Scientist: Which surface does this antibody Fv cover on the Nudix hydrolase domain of Escherichia coli NudC, the NAD-capped RNA hydrolase?

Target: PQIAPCIIVAIRRDDSILLAQHTRHRNGVHTVLAGFVEVGETLEQAVAREVMEESGIKVKNLRYVTSQPWPFPQSLMTAFMAEYDSGDIVIDPKELLEANWYRYDDLPLLPPPGTVARRLIEDT

Starting design: VH: EVQLVQSGAEVKKPGASVKVSCKASGYTSKGYTDHWVRQAPGQGLEWIGYIFVDRGMITYARKFQGRVTMTADTSTSTVYMELSSLRSEDTAVYYCARQYAGFLHGFEYWGQGTLVTVSS VL: DVQVTQSPSSLSASVGDRVTITCRSSQSLDDDESSNGFSWYLHKPGKAPQLLIYEASTRASGVPDRFSGSGSGTDFTLTISSLQPEDFATYYCQQIGYYESTFGQGTKVEIK

A model of the two together, with the target as the first chain:
Amino acid sequence: PQIAPCIIVAIRRDDSILLAQHTRHRNGVHTVLAGFVEVGETLEQAVAREVMEESGIKVKNLRYVTSQPWPFPQSLMTAFMAEYDSGDIVIDPKELLEANWYRYDDLPLLPPPGTVARRLIEDT
Amino acid sequence: EVQLVQSGAEVKKPGASVKVSCKASGYTSKGYTDHWVRQAPGQGLEWIGYIFVDRGMITYARKFQGRVTMTADTSTSTVYMELSSLRSEDTAVYYCARQYAGFLHGFEYWGQGTLVTVSS
Amino acid sequence: DVQVTQSPSSLSASVGDRVTITCRSSQSLDDDESSNGFSWYLHKPGKAPQLLIYEASTRASGVPDRFSGSGSGTDFTLTISSLQPEDFATYYCQQIGYYESTFGQGTKVEIK
């Protein structure tokens, strides 16, 4: 059986976290960025590529947090924290409806508790 | 709008094989896992397996391992499920369904179903 | 192997009734208390199943507010707050597992 490597990354800037509404979350849930690792990439390279592709920004100071298995497809999610480095948000409309910096005292609808996504948001 | 259109009903004899198709219209298979589920008369829903075309990943339910083969034709946005060594117990409506890859959104899109009848 | 036990197997109700259906799985998705791989479907004869609830409590697009889901770990509930004529159907829960997905055996909701 195959296991697909994936990254999931929370990005901080000052008192805020980058959250995005994926096109598949019409109910308004906002979450961190994620994607599959491609052939020839390190996990860190996959983080940089996915963040650039989906949001147009660059990050620095990546820190591994934890990992989580995930179904459909069978995946290993590797979770990172990162800090904003540069760039303005420019979303990929094929992936995202919206992305913005959300202050920790004014967060939108979040993923369910217990998920790695929620943990990353709460640990920031 | 997303539509999954399946091939028509089939009548087969025990020991034969059946290949059911599921074609997506309005979008490609990219970013979805494509699942097959069946329902025999008087029974509940039974998951058969999935294919994730983007990365060539396939998983079959243990019950069907060795008898089921899933394939795809990306040029026509079509996935296939072939079930071999058919028995009367395989008489069922077979559904294709889609779930976003990497999400736990459940099966949001379903085909109309394909009745497969296995009889002597 | 994950087993999902759905109850009741059937029930009779009138329009306007509050209906509750439960599912219990033999295992959670993993060690944390996340219930996110649990879904509910409505199925009518001659039609494809329709997703109602995903991630235990999130309504799918276009699903009326009278449908709600709750639960975590191994115990999950679908509630229909005020049953409507179009709600007479068979309902299935589904747990998404790492290798396999498992449906409950179904609950047929019939008109009294």
């Amino acid at each position: 059986p195959q296991i697909a490597p994936c990254i999931i990354v929370a990005i901080r800037r000052d008192d805020s976290i980058l959250l995005a509404q994926h096109t598949r979350h019409r109910n308004g849930v906002h979450t961190v960025l994620a994607g599959f690792v491609e052939v020839g990439e390190t996990l860190e390279q996959a983080v940089a590529r996915e963040v650039m592709e989906e949001s147009g920004i660059k990050v620095k100071n990546l820190r591994y947090v934890t990992s989580q298995p995930w179904p459909f497809p069978q995946s290993l999610m590797t979770a990172f924290m990162a800090e904003y480095d540069s760039g303005d948000i420019v979303i990929d409309p094929k992936e995202l409806l919206e992305a913005n910096w959300y202050r920790y005292d004014d967060l939108p609808l979040l993923p369910p508790p217990g998920t790695v996504a929620r943990r990353l948001i709460e640990d920031t | 709008e997303v539509q999954l259109v399946q091939s028509g009903a089939e009548v087969k004899k025990p020991g034969a094989s059946v290949k059911v198709s599921c074609k997506a219209s309005g979008y490609t298979s990219k970013g979805y896992t494509d699942h097959w589920v069946r329902q025999a008369p008087g029974q509940g829903l039974e998951w058969i397996g999935y294919i994730f075309v983007d990365r060539g990943m396939i998983t079959y339910a243990r019950k069907f391992q060795g008898r089921v083969t899933m394939t795809a034709d990306t040029s026509t946005s079509t996935v296939y499920m072939e079930l071999s060594s058919l028995r009367s117990e395989d008489t069922a409506v077979y559904y294709c369904a889609r779930q976003y890859a990497g999400f736990l959104h459940g099966f949001e899109y379903w085909g109309q179903g394909t009745l497969v009848t296995v009889s002597s | 192997d994950v087993q999902v036990t759905q109850s009741p197997s059937s029930l009779s109700a009138s329009v306007g009734d509050r209906v509750t259906i439960t599912c219990r799985s033999s295992q959670s998705l993993d060690d944390d208390e996340s219930s996110n791989g649990f879904s509910w479907y409505l199925h009518k004869p001659g039609k494809a199943p329709q997703l109602l609830i995903y991630e235990a409590s999130t309504r799918a697009s276009g699903v009326p507010d009278r449908f709600s889901g709750s639960g975590s770990g191994t115990d999950f509930t679908l509630t229909i707050s005020s049953l409507q004529p179009e709600d007479f159907a068979t309902y299935y829960c589904q747990q998404i597992g790492y290798y396999e997905s498992t449906f409950g055996q179904g609950t047929k909701v019939e008109i009294k």

Colleague: It covers the ring-rich stretch from W70 to P73, along with F36, R24 and H25. Target residues have no prefix, while H: and L: mark the binder's heavy and light chains, each numbered sequentially. Every structure and binding outcome here is computed, not measured.

Scientist: Is the H:G102->L + H:E108->D mutant a weaker or stronger partner?

Colleague: Stronger, by prediction, so it becomes the baseline. In CDR-H3, leucine keeps glycine's backbone hydrogen bonds to W70 and F72 and adds packing against C6, G35, F36 and M77. Filling that hydrophobic pocket probably helps, though the changes aren't separated. Neither residue at H:108 makes steady contact.

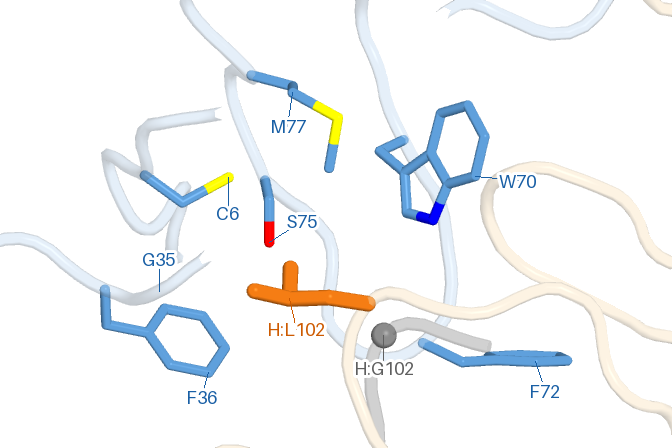
H:G102->L near C6, F36 and M77, with the old residue gray, the new orange and the target blue. Dashes in these pictures mark polar contacts in a single prediction; some don't hold up in repeat predictions, and the text doesn't count them.

Scientist: I'm worried L:S57->W might wreck binding. Should I be?

Colleague: No, predicted binding is about the same, and the baseline stays. The CDR-L2 serine grazes P112, whereas tryptophan rests on P113. Contacts elsewhere are both gained and lost.

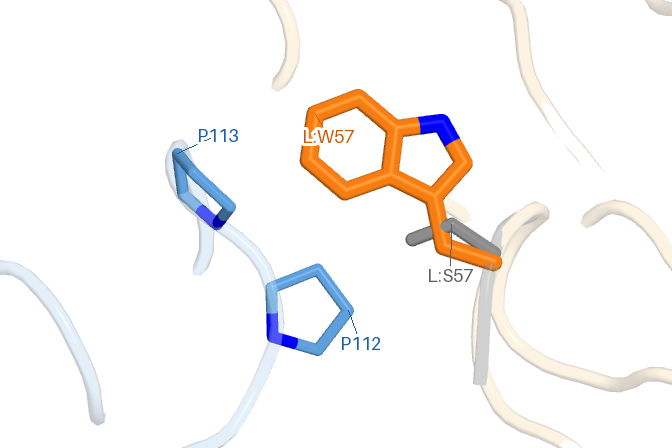
L:S57->W beside P112 and P113.

Scientist: Which direction does affinity move with H:R55->Y + H:Y100->H + H:L104->P?

Colleague: Downward, in the prediction. The CDR-H2 tyrosine retains contact with A4, F36 and V37, and histidine stays on R24, but proline loses leucine's packing on W70 and P71. The pose also shifts, and no single change can take the blame.

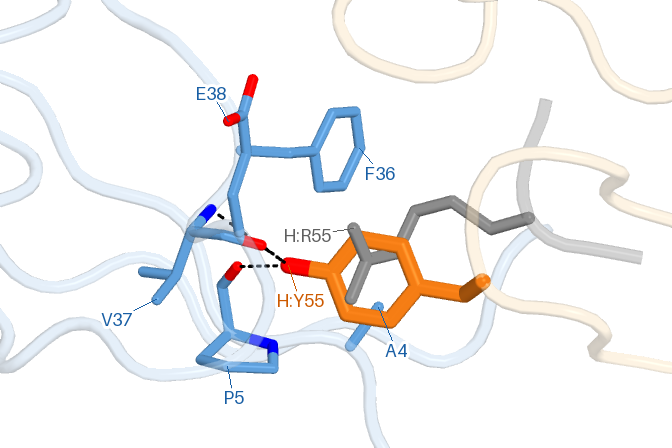
H:R55->Y near A4, P5, F36 and V37.

Scientist: Does H:Y100->Q make a weaker or stronger partner?

Colleague: Apparently neither, as modelled. Tyrosine lies against R24, while glutamine only brushes R24 and F72. New contacts to R24 from H:E1 and H:D108 may compensate. The tyrosine stays.

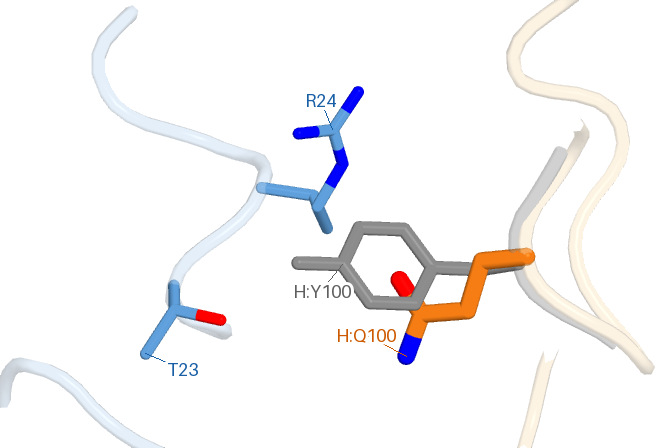
H:Y100->Q beside T23 and R24.

Scientist: Should I worry about H:A101->I + H:F103->Y + L:N36->V?

Colleague: No, they are predicted to leave binding alone, and aren't kept. Isoleucine adds P73 to alanine's F36 contact, and valine moves from skimming P112 and P113 to packing on P71. Tyrosine trades R24 for T31 and A34, hydrogen-bonding to the V32 and A34 backbone. Lost hydrogen bonds to F72 and H25 may offset these gains.

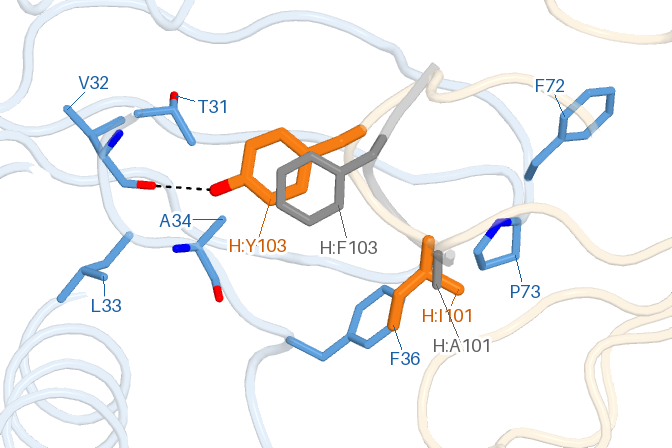
H:F103->Y + H:A101->I near V32, A34, F36 and P73.

Scientist: Where does affinity go with H:Q99->M + H:L102->M?

Colleague: Nowhere; computed affinity stays put, as does the baseline. H:M99 packs against F72, which glutamine hardly reaches. H:M102 keeps F36 and M77 but swaps C6 and G35 for W70 and P73, suggesting the pocket accepts either hydrophobic side chain.

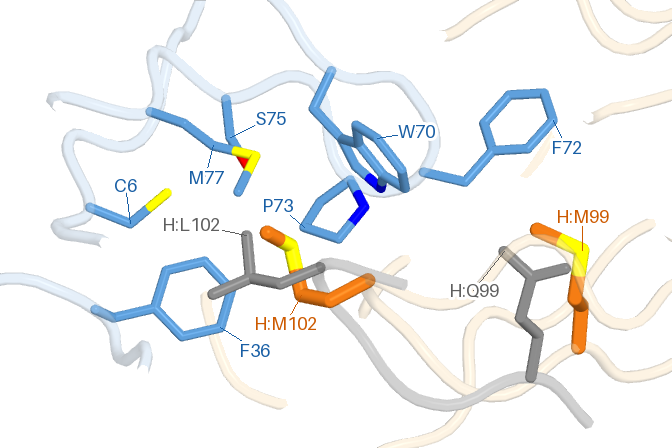
H:L102->M + H:Q99->M among F36, W70, F72 and M77.

Scientist: Is L:D30->Q + L:Y54->L + L:G97->W weaker or stronger?

Colleague: Neither, by prediction, so the baseline holds. Leucine cannot make the framework tyrosine's hydrogen bonds to H25 and N27. Tryptophan loses glycine's faint touch on P71 and F72, and L:30 has no steady contact either way. New heavy-chain contacts, including a salt bridge to R26, may balance the losses.

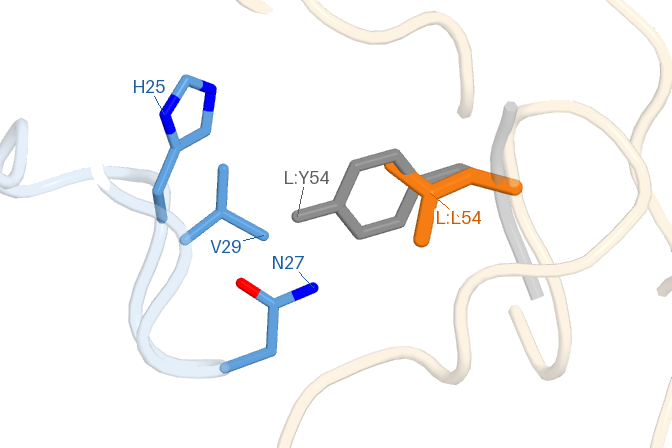
L:Y54->L beside H25, N27 and V29.

Scientist: I'm worried H:Y50->W + H:R55->F might ruin binding. Should I be?

Colleague: Yes, binding is predicted to be far worse. In the baseline, H:Y50 sits against F72 and P73 and hydrogen-bonds to Q74, while H:R55 touches A4 and F36 and bonds to the V37 backbone. Tryptophan may crowd its site, and phenylalanine's ring cannot donate that bond. But the mutant can't be placed reliably on the target, so this is conjecture.

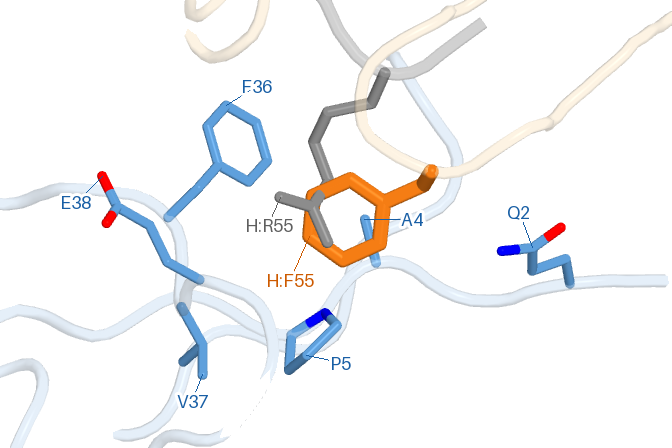
H:R55->F with A4, F36, V37 and E38.

Scientist: Which way does affinity move with H:H105->G?

Colleague: Slightly upward, as computed, making this the baseline. Glycine gives up histidine's packing on R24 and H25 and its hydrogen bond to H25. However, H:Y100 gains hydrogen bonds to H22 and E95, so removing the side chain may let CDR-H3 settle better.

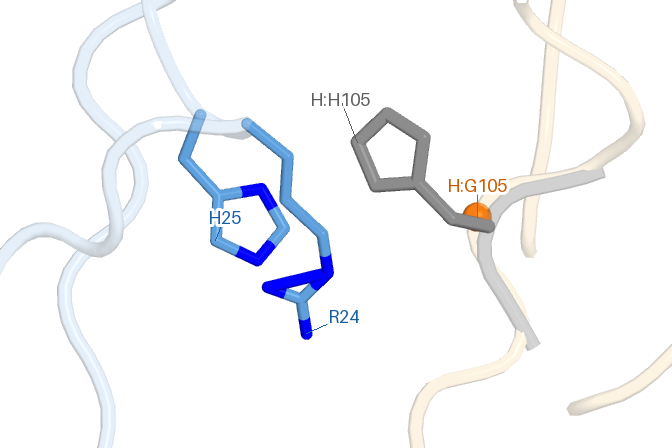
H:H105->G beside R24 and H25.

Scientist: Is H:G31->R + H:L104->P + L:S101->T a weaker or stronger partner?

Colleague: Stronger, the prediction says, and all three carry forward. Where glycine has no lasting contact, the CDR-H1 arginine forms salt bridges with E50, E54 and E95 and hydrogen-bonds to the A34 backbone. Proline keeps W70 but loses P71, and threonine rests on F72 as serine does. A positive charge in that acidic cluster is a plausible explanation, though it isn't isolated.

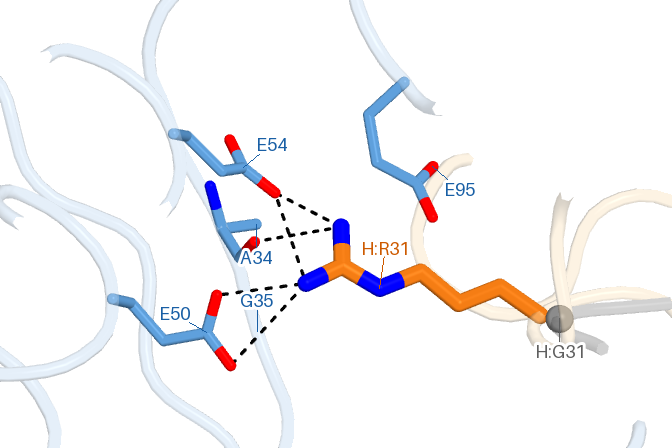
H:G31->R near A34, E50, E54 and E95.

Scientist: Should I fear for binding with H:R31->G + H:R55->K?

Colleague: Yes, it is predicted to worsen, so both arginines stay. Glycine forfeits the salt bridges to the acidic cluster. Lysine preserves the contacts with F36, V37 and E38, losing a backbone hydrogen bond to Q2. That points toward H:31 without clearing the lysine.

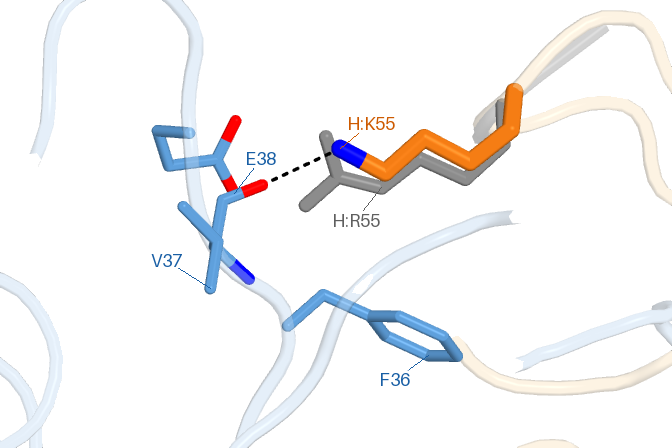
H:R55->K beside F36, V37 and E38.

Scientist: Which direction does affinity take with H:R31->Y + H:Y100->H?

Colleague: Neither; modelled affinity holds level, and the baseline stands. Tyrosine replaces the salt bridges with F36 packing and a hydrogen bond to E50. Histidine keeps R24 but drops the bond to E95. Meanwhile H:K30 pairs with E50, so there seems to be more than one way to engage this patch.

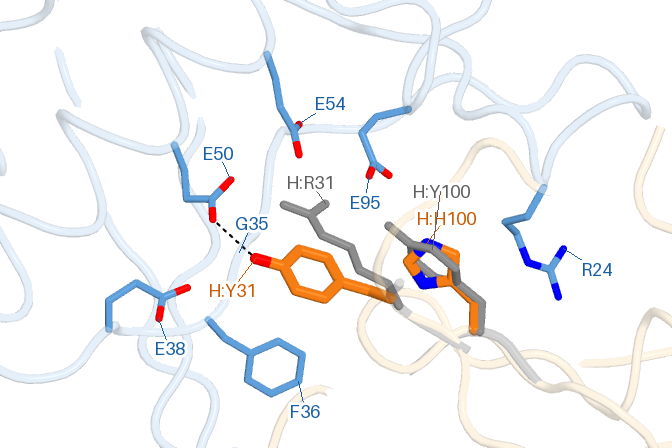
H:R31->Y + H:Y100->H among R24, F36, E50 and E95.

Scientist: Is the H:S29->K mutant weaker or stronger?

Colleague: Slightly stronger, by prediction, and it becomes the baseline. Serine's hydrogen bond to E95 disappears and lysine finds no steady partner, so the contacts don't explain the gain. Longer-range attraction to the glutamates is one possibility.

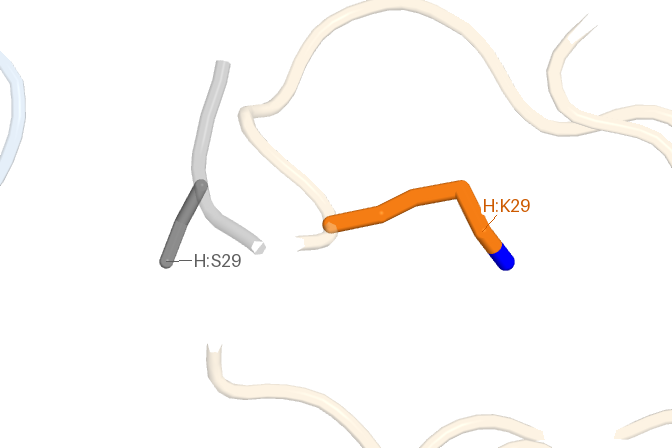
H:S29->K, with the old binder laid onto the new pose and no target residue close enough to draw.

Scientist: Might L:Y98->V wreck binding?

Colleague: No, predicted binding hardly moves, and the change isn't kept. In CDR-L3, valine loses the ring's packing on P69 but retains the backbone hydrogen bond to Q74. A new salt bridge between L:E33 and R119 may compensate.

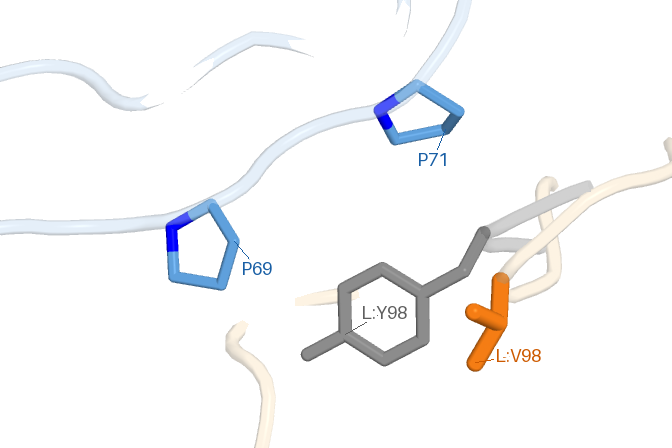
L:Y98->V beside P69 and P71.

Scientist: Which design comes out best overall?

Colleague: The one carrying H:S29->K + H:G31->R + H:G102->L + H:L104->P + H:H105->G + H:E108->D + L:S101->T. It is predicted to bind far better than the start, with a confidently modelled interface.

Final design: VH: EVQLVQSGAEVKKPGASVKVSCKASGYTKKRYTDHWVRQAPGQGLEWIGYIFVDRGMITYARKFQGRVTMTADTSTSTVYMELSSLRSEDTAVYYCARQYALFPGGFDYWGQGTLVTVSS VL: DVQVTQSPSSLSASVGDRVTITCRSSQSLDDDESSNGFSWYLHKPGKAPQLLIYEASTRASGVPDRFSGSGSGTDFTLTISSLQPEDFATYYCQQIGYYETTFGQGTKVEIK

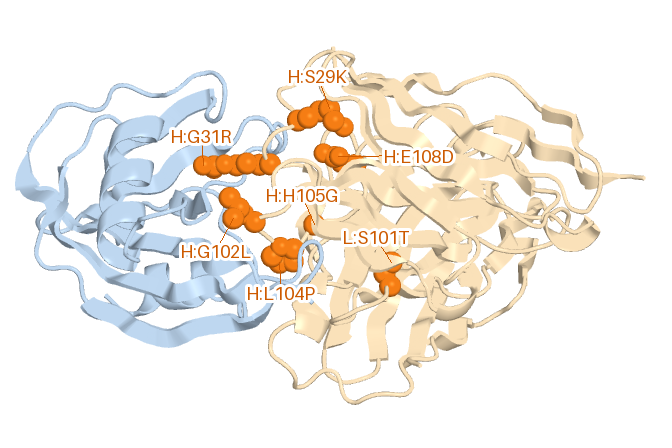
The whole final complex, with the target pale blue, the binder pale orange and side chains that differ from the start as orange spheres.

Scientist: So what does this target want from a binder?

Colleague: The predictions favor a hydrophobic center with polar contacts around it. H:T33, H:H35, H:W47, H:Y50, L:I96 and L:T101 surround F72, while H:F52 spans F36 and P73. At H:102, they favor a nonpolar side chain reaching F36 and M77, either leucine or, apparently, methionine.

At the edge, they favor arginine at H:31 facing E50, E54 and E95, although a mutant with tyrosine there fares similarly. Glycine at H:105 and lysine at H:29 each bring a slight predicted gain, while the mutants confined to the light chain make little difference.

Keep tyrosine at H:50 and arginine at H:55, and avoid returning H:31 to glycine. Every mutant replacing H:R55 is predicted to bind worse, though each carries other changes, and the combination most to avoid is H:Y50->W + H:R55->F.